# Designing a minibinder for the POU-specific domain of bovine Oct-4

The target was the POU-specific domain of POU domain, class 5, transcription factor 1 (Oct-4) from Bos taurus. Its binding site spanned helices and connecting loops, mixing hydrophobic side chains with hydroxyl groups and positive charges.

Target sequence: DIKALQKDLEQFAKLLKQKRITLGYTQADVGLTLGVLFGKVFSQTTICRFEALQLSFKNMCKLRPLLQKWVEEAD

Starting binder, 82 residues: PPPVDREEARAELRRRARELRRAAGASSRAFLEAMAEIERLLARVRASGDDALYSELSDAYVEEKLDIVEEEIRRFWRRLNQ

Predicted structure:
């Protein structure tokens, strides 16, 4: 169900932002950390657009598991 | 800031995306430089006020980067499994 997936993305984006801010990370820091985890850096603007749900549904879904790993490793 | 021709911007994004992919196989510095060129294009488009074009090109850029990351991950796992 597309609506359920969209709600999951909204909830995850909130979790990501909350975790990032709590830990003192900027959006650029998250992008750099993805570079450490996956070999290629993501820009601040990419993380910004993800948190704002401003990427296409396909790209939101593809980026979500990478950011999930970031959230898990930040613990 | 001057207006941005939509088809020229799309063509430039396509050229820069090819450069980004080549740079991904070359070095981290080359990759970051290729990223910077795309970010400059996106900044110009954003400054022009064409929000729809900005959204289109930003998404294409993210898609290309995600494809690159996916290919890197797959290549790594193939080597480990040989």
């Amino acid at each position: 169900d597309i609506k359920a997936l969209q709600k999951d993305l909204e909830q995850f984006a909130k979790l990501l932002k909350q975790k990032r801010i709590t830990l003192g990370y900027t959006q650029a820091d998250v992008g750099l950390t993805l570079g450490v985890l996956f070999g290629k850096v993501f820009s601040q603007t990419t993380i910004c657009r993800f948190e704002a749900l401003q990427l296409s549904f396909k790209n939101m879904c593809k980026l979500r598991p990478l950011l999930q790993k970031w959230v898990e490793e930040a613990d | 800031p001057p207006p941005v021709d939509r088809e020229e911007a799309r063509a430039e994004l396509r050229r820069r995306a090819r450069e980004l992919r080549r740079a991904a196989g070359a070095s981290s510095r080359a990759f970051l430089e290729a990223m910077a060129e795309i970010e400059r294009l996106l900044a110009r488009v954003r400054a022009s006020g064409d929000d729809a074009l900005y959204s289109e090109l930003s998404d294409a850029y993210v898609e290309e980067k995600l494809d690159i990351v996916e290919e890197e991950i797959r290549r790594f796992w193939r080597r480990l499994n040989q």

Binder helix 3 lay against the target's F38, F42, T46 and L55 and reached its basic residues R49, K58 and K62. Binder helix 2 met the target loop from K40 to S43 and nearby T45.

All structures and outcomes here were computed, not measured. Each step made changes to the reference, the best design up to that point, and was compared with it. Changes always refer to binder residues.

## Step 1: V62G/E72W

Once V62G/E72W was introduced, the predicted interaction weakened greatly. Binder V62 had rested against the target's T46, L55 and N59, while binder E72 only grazed target K40. The variant could not be placed reliably, so its contacts were unknown. Glycine removes side-chain packing and tends to destabilize helices, a plausible cause, though the bulky tryptophan may have contributed. Neither change was kept.

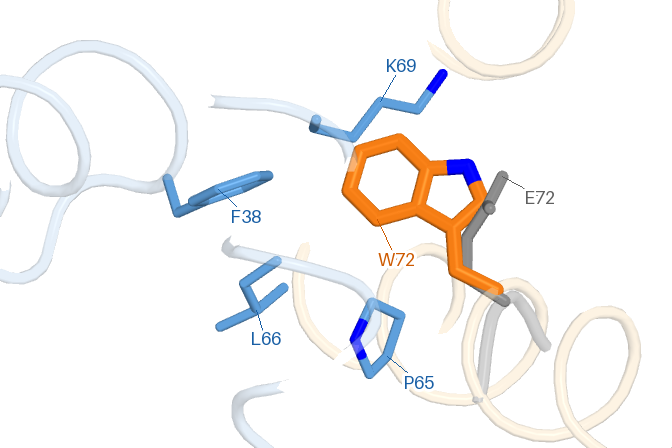
E72W near target F38, P65, L66 and K69, with the old binder laid onto the new pose, the old side chain gray, the new one orange and target residues blue. Each close-up shows one of several predicted models, with close polar atoms joined by dashes; the text counts only contacts that most of the models share.

## Step 2: M35K/E70L

Next came M35K/E70L, and predicted affinity fell sharply. Binder M35 had covered target V41 and S43, and binder E70 had lain at the edge of target K62. No trustworthy complex emerged. Adding a lysine and removing an acid made the binder more positive, which probably suited this basic site poorly. The starting design remained the reference.

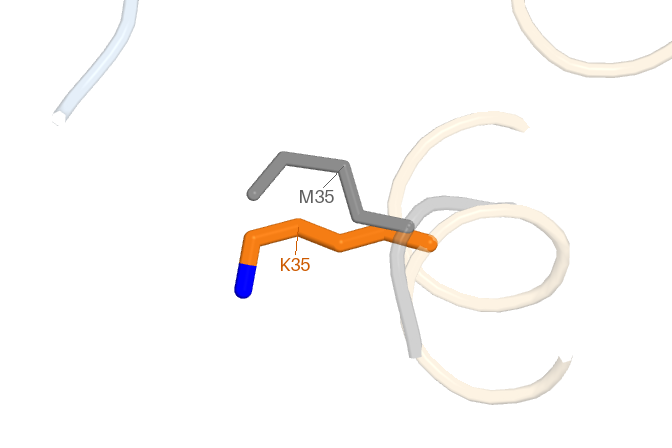
M35K, with the old binder laid onto the new pose and no target residue near enough to draw.

## Step 3: K65F/I68W

K65F/I68W weakened predicted binding. Binder F65 kept the lysine's contact with target F42 and added target K40, which binder W68 touched just as the isoleucine had. Nearby, binder L66 lost target N59 and binder V69 lost target F42. The larger rings may have disturbed their neighbors' packing, despite gains elsewhere. The pair was dropped.

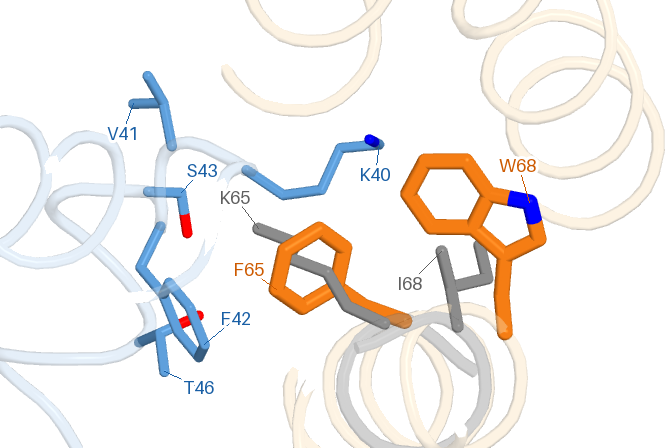
K65F/I68W with target K40, V41, F42, S43 and T46.

## Step 4: D59T/K65Y/E70D

With D59T/K65Y/E70D, the binder was expected to bind better. In a shifted pose, binder Y65 stayed against target F42 and added a hydrogen bond to the backbone of target V41. Binder D70 turned a marginal contact with target K62 into a salt bridge. Binder T59, however, gave up the aspartate's hydrogen bonds to target S56 and N59 and only brushed target R49 and Q54. The gains presumably outweighed this loss, and all three changes entered the new reference.

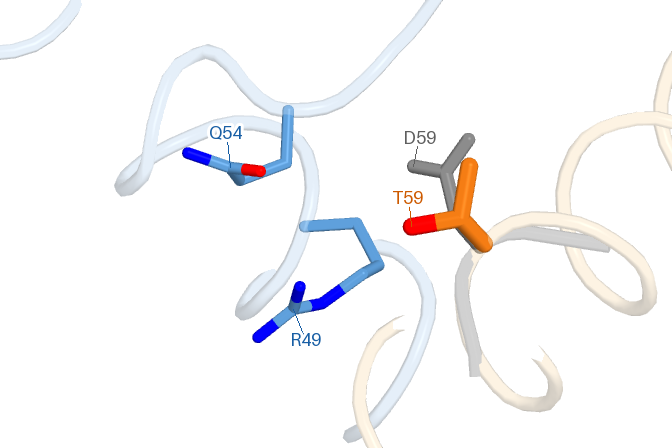
D59T with target R49 and Q54, the old binder laid onto the new pose.

## Step 5: F31Y/T59D

Once F31Y/T59D was in place, the modelled interaction weakened. Binder F31 had scarcely reached target K40, whereas Y31 packed against it and hydrogen-bonded to the backbone of target V41. Binder D59 recovered its bonds to target S56 and N59. Yet the pose moved, taking binder Y61 off target T45 and binder V62 off target T45 and R49. The new bonds may not have repaid that lost packing, and the reference stood.

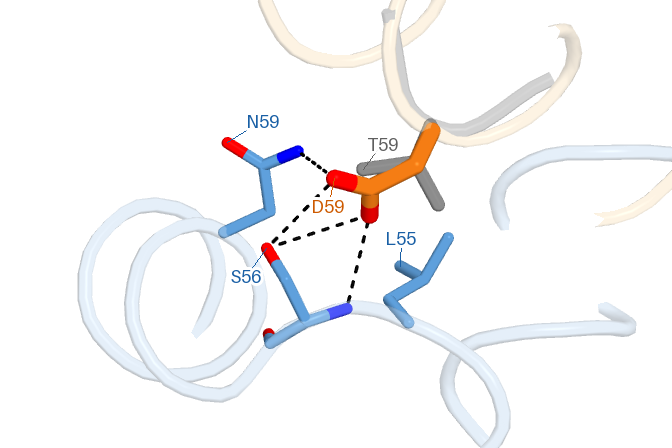
T59D with target L55, S56 and N59, the old binder laid onto the new pose.

## Step 6: Y54E/T59D

Y54E/T59D was tried, and computed affinity worsened greatly. Binder D59 again bonded to target S56 and N59, with the same packing losses at binder Y61 and V62. Binder position 54 only skimmed target R49 as either tyrosine or glutamate, so the added acid gained no salt bridge. The contacts did not explain so large a drop. The variant was discarded.

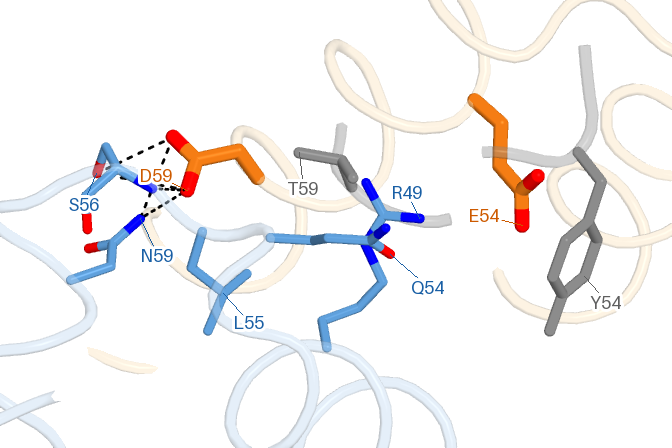
Y54E/T59D with target R49, Q54, L55, S56 and N59.

## Step 7: F31A/Y65M/L80E

F31A/Y65M/L80E severely weakened predicted binding. Binder M65 retained neither the tyrosine's bond to target V41 nor its packing against target F42, and binder A31 lost a faint contact with target K40. Binder E80 replaced leucine packing with a salt bridge to target K69. The loss at position 65 seemed the likeliest cause, although it was not tested alone. None was carried forward.

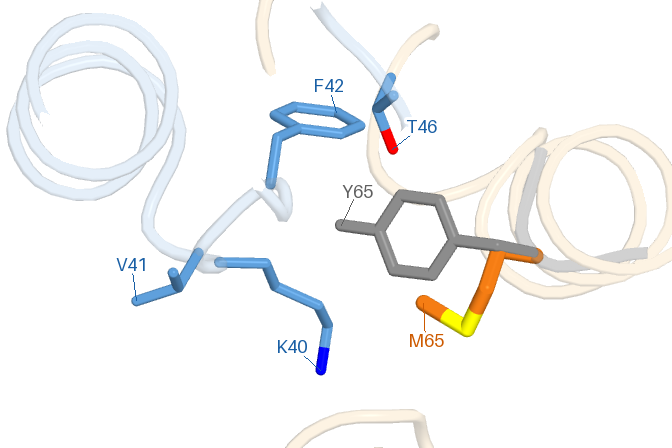
Y65M with target K40, V41, F42 and T46.

## Step 8: V62Y/D70V

With V62Y/D70V, the binder was predicted to bind far worse. Binder V62 had sat among target T45, T46, R49 and L55, and binder D70 had paired with target K62. The variant had no dependable pose. Tyrosine may have been too large for the valine's space, while valine at position 70 could not form a salt bridge. Both changes were rejected.

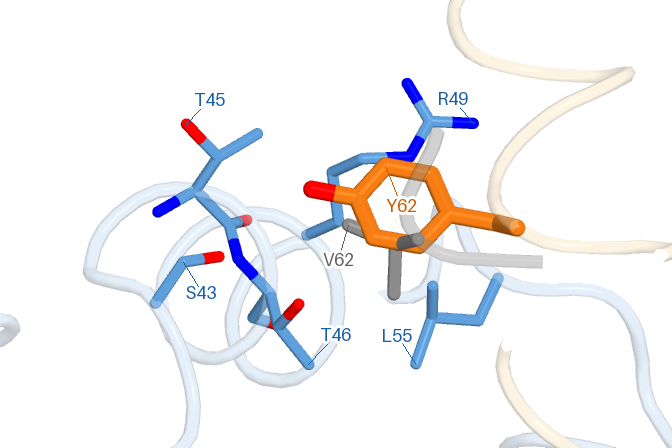
V62Y with target S43, T45, T46, R49 and L55.

## Step 9: Y65N/D67Q

Once Y65N/D67Q was introduced, the computed interaction became much weaker. Binder Y65 had engaged target V41 and F42, and binder D67 had formed a salt bridge with target K58. The new arrangement was too uncertain to interpret. Asparagine was perhaps too short to replace the tyrosine, and glutamine removed a complementary charge. The reference from step 4 stayed.

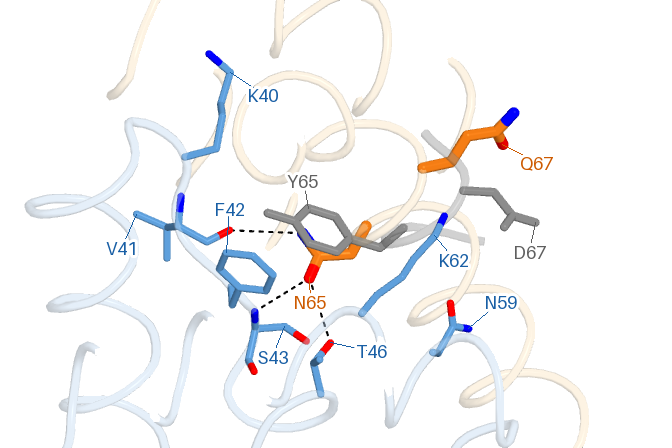
Y65N/D67Q with target K40 through S43, T46, N59 and K62.

## Step 10: T59D/Y65E

T59D/Y65E followed, and predicted affinity improved greatly. Binder E65 gave up the tyrosine's bond to target V41 but still lay against target F42, and it now hydrogen-bonded to the backbone of target S43 and the side chains of target S43 and T46. Glutamate plausibly suited this spot because its methylene groups can rest on a ring while its carboxylate accepts bonds from amides and hydroxyls near the start of a helix.

The pose shifted, binder D59 regained target S56 and N59, and the backbone of binder A24 bonded to target K40. T59D had appeared in two losing variants, which hinted that E65, or the combination, made the difference. Both changes were carried forward.

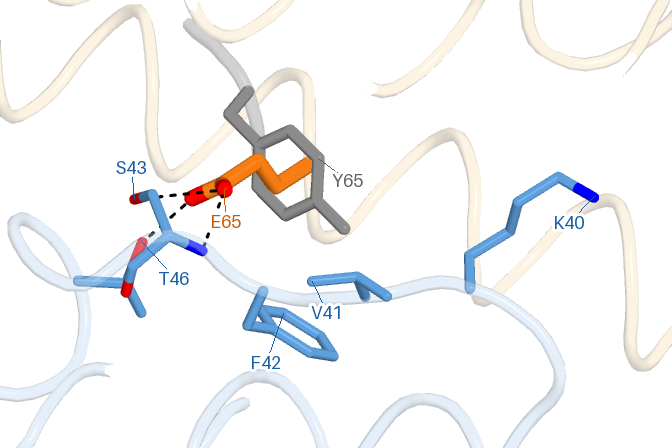
Y65E with target K40, V41, F42, S43 and T46.

## Step 11: M35Q/F76R

M35Q/F76R slightly improved modelled binding. Binder Q35 traded the methionine's packing against target V41, F42 and S43 for a hydrogen bond to the V41 backbone, a natural partner for an amide. Binder R76 grazed target L37, F38 and G39, where phenylalanine had made no lasting contact. Binder E39 also regained its bond to target S43. The small gain could not be assigned to either change, and both joined the reference.

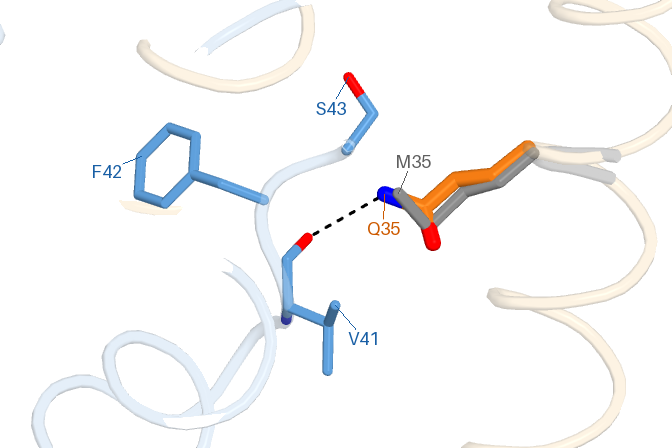
M35Q with target V41, F42 and S43.

## Step 12: Q35M/E63G

With Q35M/E63G, the binder was expected to bind about equally well. Binder M35 restored packing against target V41, F42 and S43 in place of the backbone bond, and binder G63 lost the salt bridge to target K58. Either both changes mattered little or their effects cancelled. The reference kept Q35 and E63.

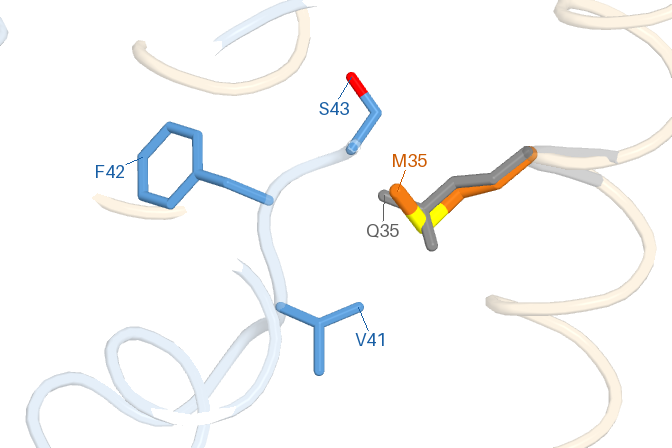
Q35M with target V41, F42 and S43.

## Step 13: S58F/E65K/E72S

Once S58F/E65K/E72S was made, the predicted interaction weakened sharply. Binder F58 spread over target T45, T46, R49 and L55 but lost the serine's hydrogen bond to R49. Binder K65 kept target F42 and bonded to the backbone of target V41 instead of target S43 and T46. Binder S72 let go of target G39 and K40. Extra packing apparently could not offset the lost polar bonds and negative charge, and the variant was set aside.

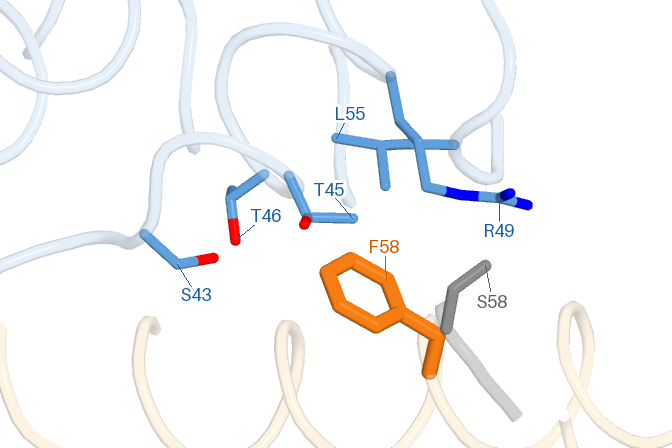
S58F with target S43, T45, T46, R49 and L55.

## Step 14: D59T/V69W

The next pair was D59T/V69W, and computed affinity dropped steeply. Binder T59 exchanged the bonds to target S56 and N59 for a bond to target R49. Binder W69 kept target F42 and added target K40, but binder A24 and F31 lost their contacts with that lysine. D59T had been part of a gain in step 4, so either its cost depended on context or the tryptophan crowded the loop. Neither was retained.

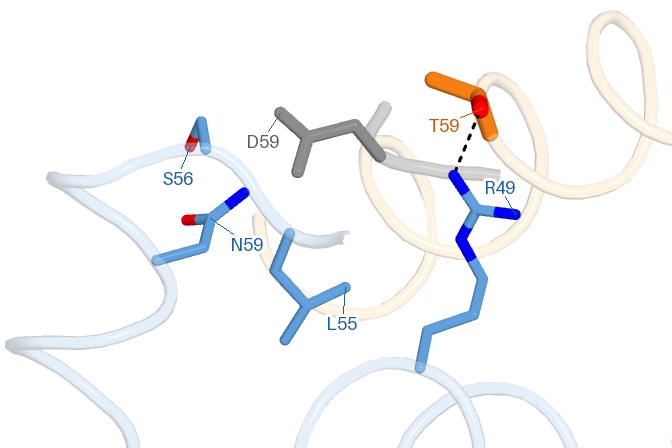
D59T with target R49, L55, S56 and N59.

## Step 15: V69Q/I73W

V69Q/I73W weakened predicted binding. Binder Q69 kept target F42, adding target F38 and a bond to the backbone of target K40. Binder W73 met target F38 as the isoleucine had. Meanwhile, binder S58, I68 and E72 lost packing against target R49, K40 and G39, respectively. The larger side chains may have spoiled the fit along the helix, and the reference held.

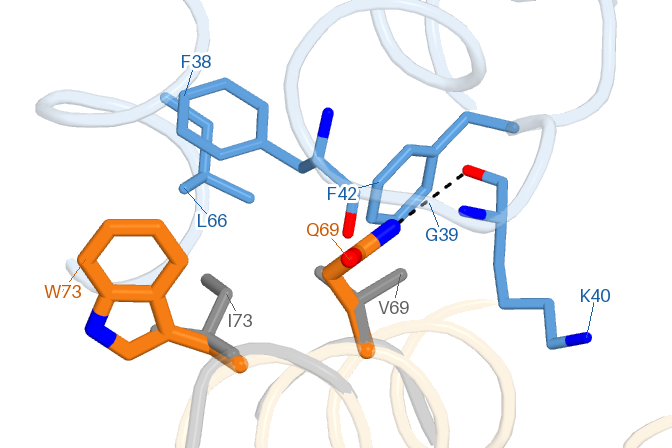
V69Q/I73W with target F38, G39, K40, F42 and L66.

## Step 16: E65K/E72S/R76F

With E65K/E72S/R76F, the binder was predicted to bind much worse. Binder E65 had bonded to target S43 and T46, binder E72 had rested on target G39 and K40, and binder R76 had been peripheral. No reliable pose was found. This step shared E65K/E72S with step 13, suggesting that losing these acids was costly beside a basic surface. The changes were discarded.

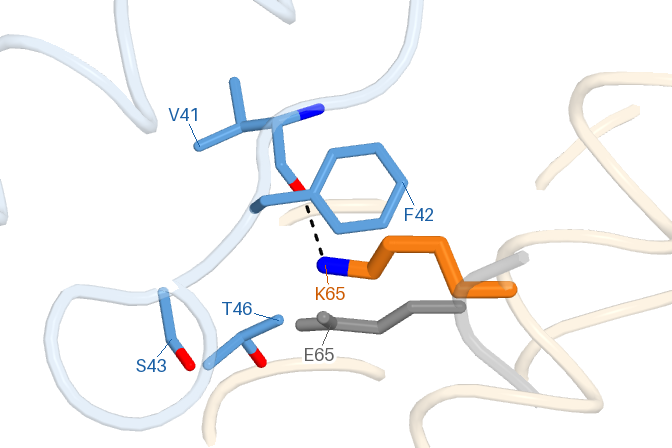
E65K with target V41, F42, S43 and T46.

## Step 17: Y54M/E65I

Once Y54M/E65I was introduced, the modelled interaction weakened. Binder I65 preserved packing against target F42, but its side chain could not hydrogen-bond to target S43 or T46. Binder M54 hardly reached target R49, against which the tyrosine had packed. Hydrophobic contact alone seemed a poor substitute for glutamate, though Y54M may have shared the blame. The reference was unchanged.

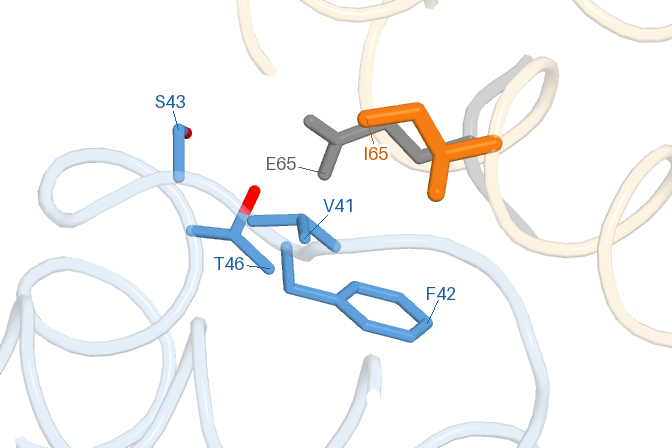
E65I with target V41, F42, S43 and T46.

## Step 18: S55A/E63G

S55A/E63G was tried, and predicted affinity was roughly maintained. Binder A55 lost the hydrogen bond to target R49, and binder G63 lost the salt bridge to target K58. Together with step 12, this suggested that those bonds added little, perhaps because water competes well for long, flexible charged side chains. Neither change was adopted.

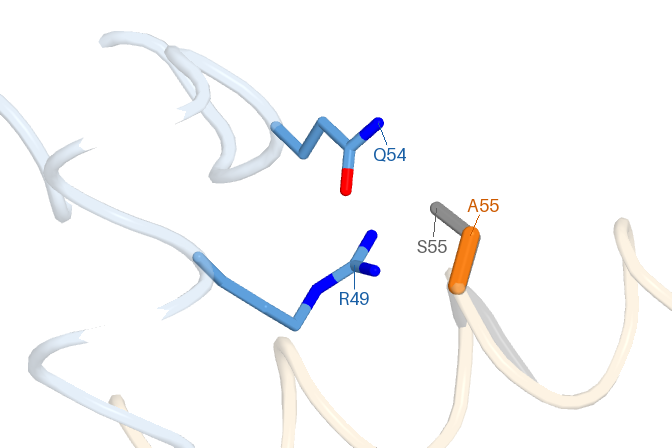
S55A with target R49 and Q54.

## The final design

The best design came from step 11. It differed from the start by M35Q/K65E/E70D/F76R and was predicted to bind far better, with a confidently modelled interface.

Final sequence: PPPVDREEARAELRRRARELRRAAGASSRAFLEAQAEIERLLARVRASGDDALYSELSDAYVEEELDIVDEEIRRRWRRLNQ

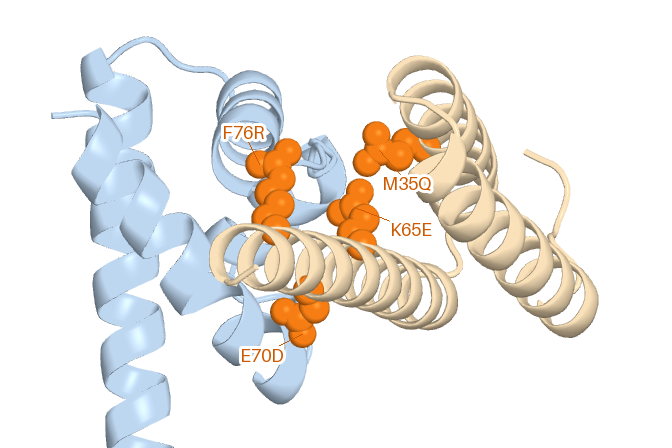
The final complex, with the target pale blue, the binder pale orange and side chains that differ from the start as orange spheres.

## What this target wants from a binder

The predictions favored an interface carried by binder helix 3, although changes always came in groups, so preferences at single positions remain inferences. The strongest pattern was glutamate at binder position 65, lying on target F42 and bonding to target S43 and T46, alongside aspartate at binder position 59 for target S56 and N59.

Around these, the favored design kept aliphatic side chains at binder V62, L66, V69 and I73, and acids at binder positions 67, 70 and 72 near the target's lysines. On binder helix 2, E39 bonded to target S43 and T45, and either glutamine or methionine seemed acceptable at position 35. Binder positions 55 and 63 appeared tolerant.

The predictions disfavored variants with glycine or tyrosine at binder position 62, tryptophan at 68, 69, 72 or 73, or a purely hydrophobic residue at 65. They also argued against stripping away several acids or replacing M35 or E65 with lysine, and against gaining contacts through bulk at the expense of neighboring bonds and packing.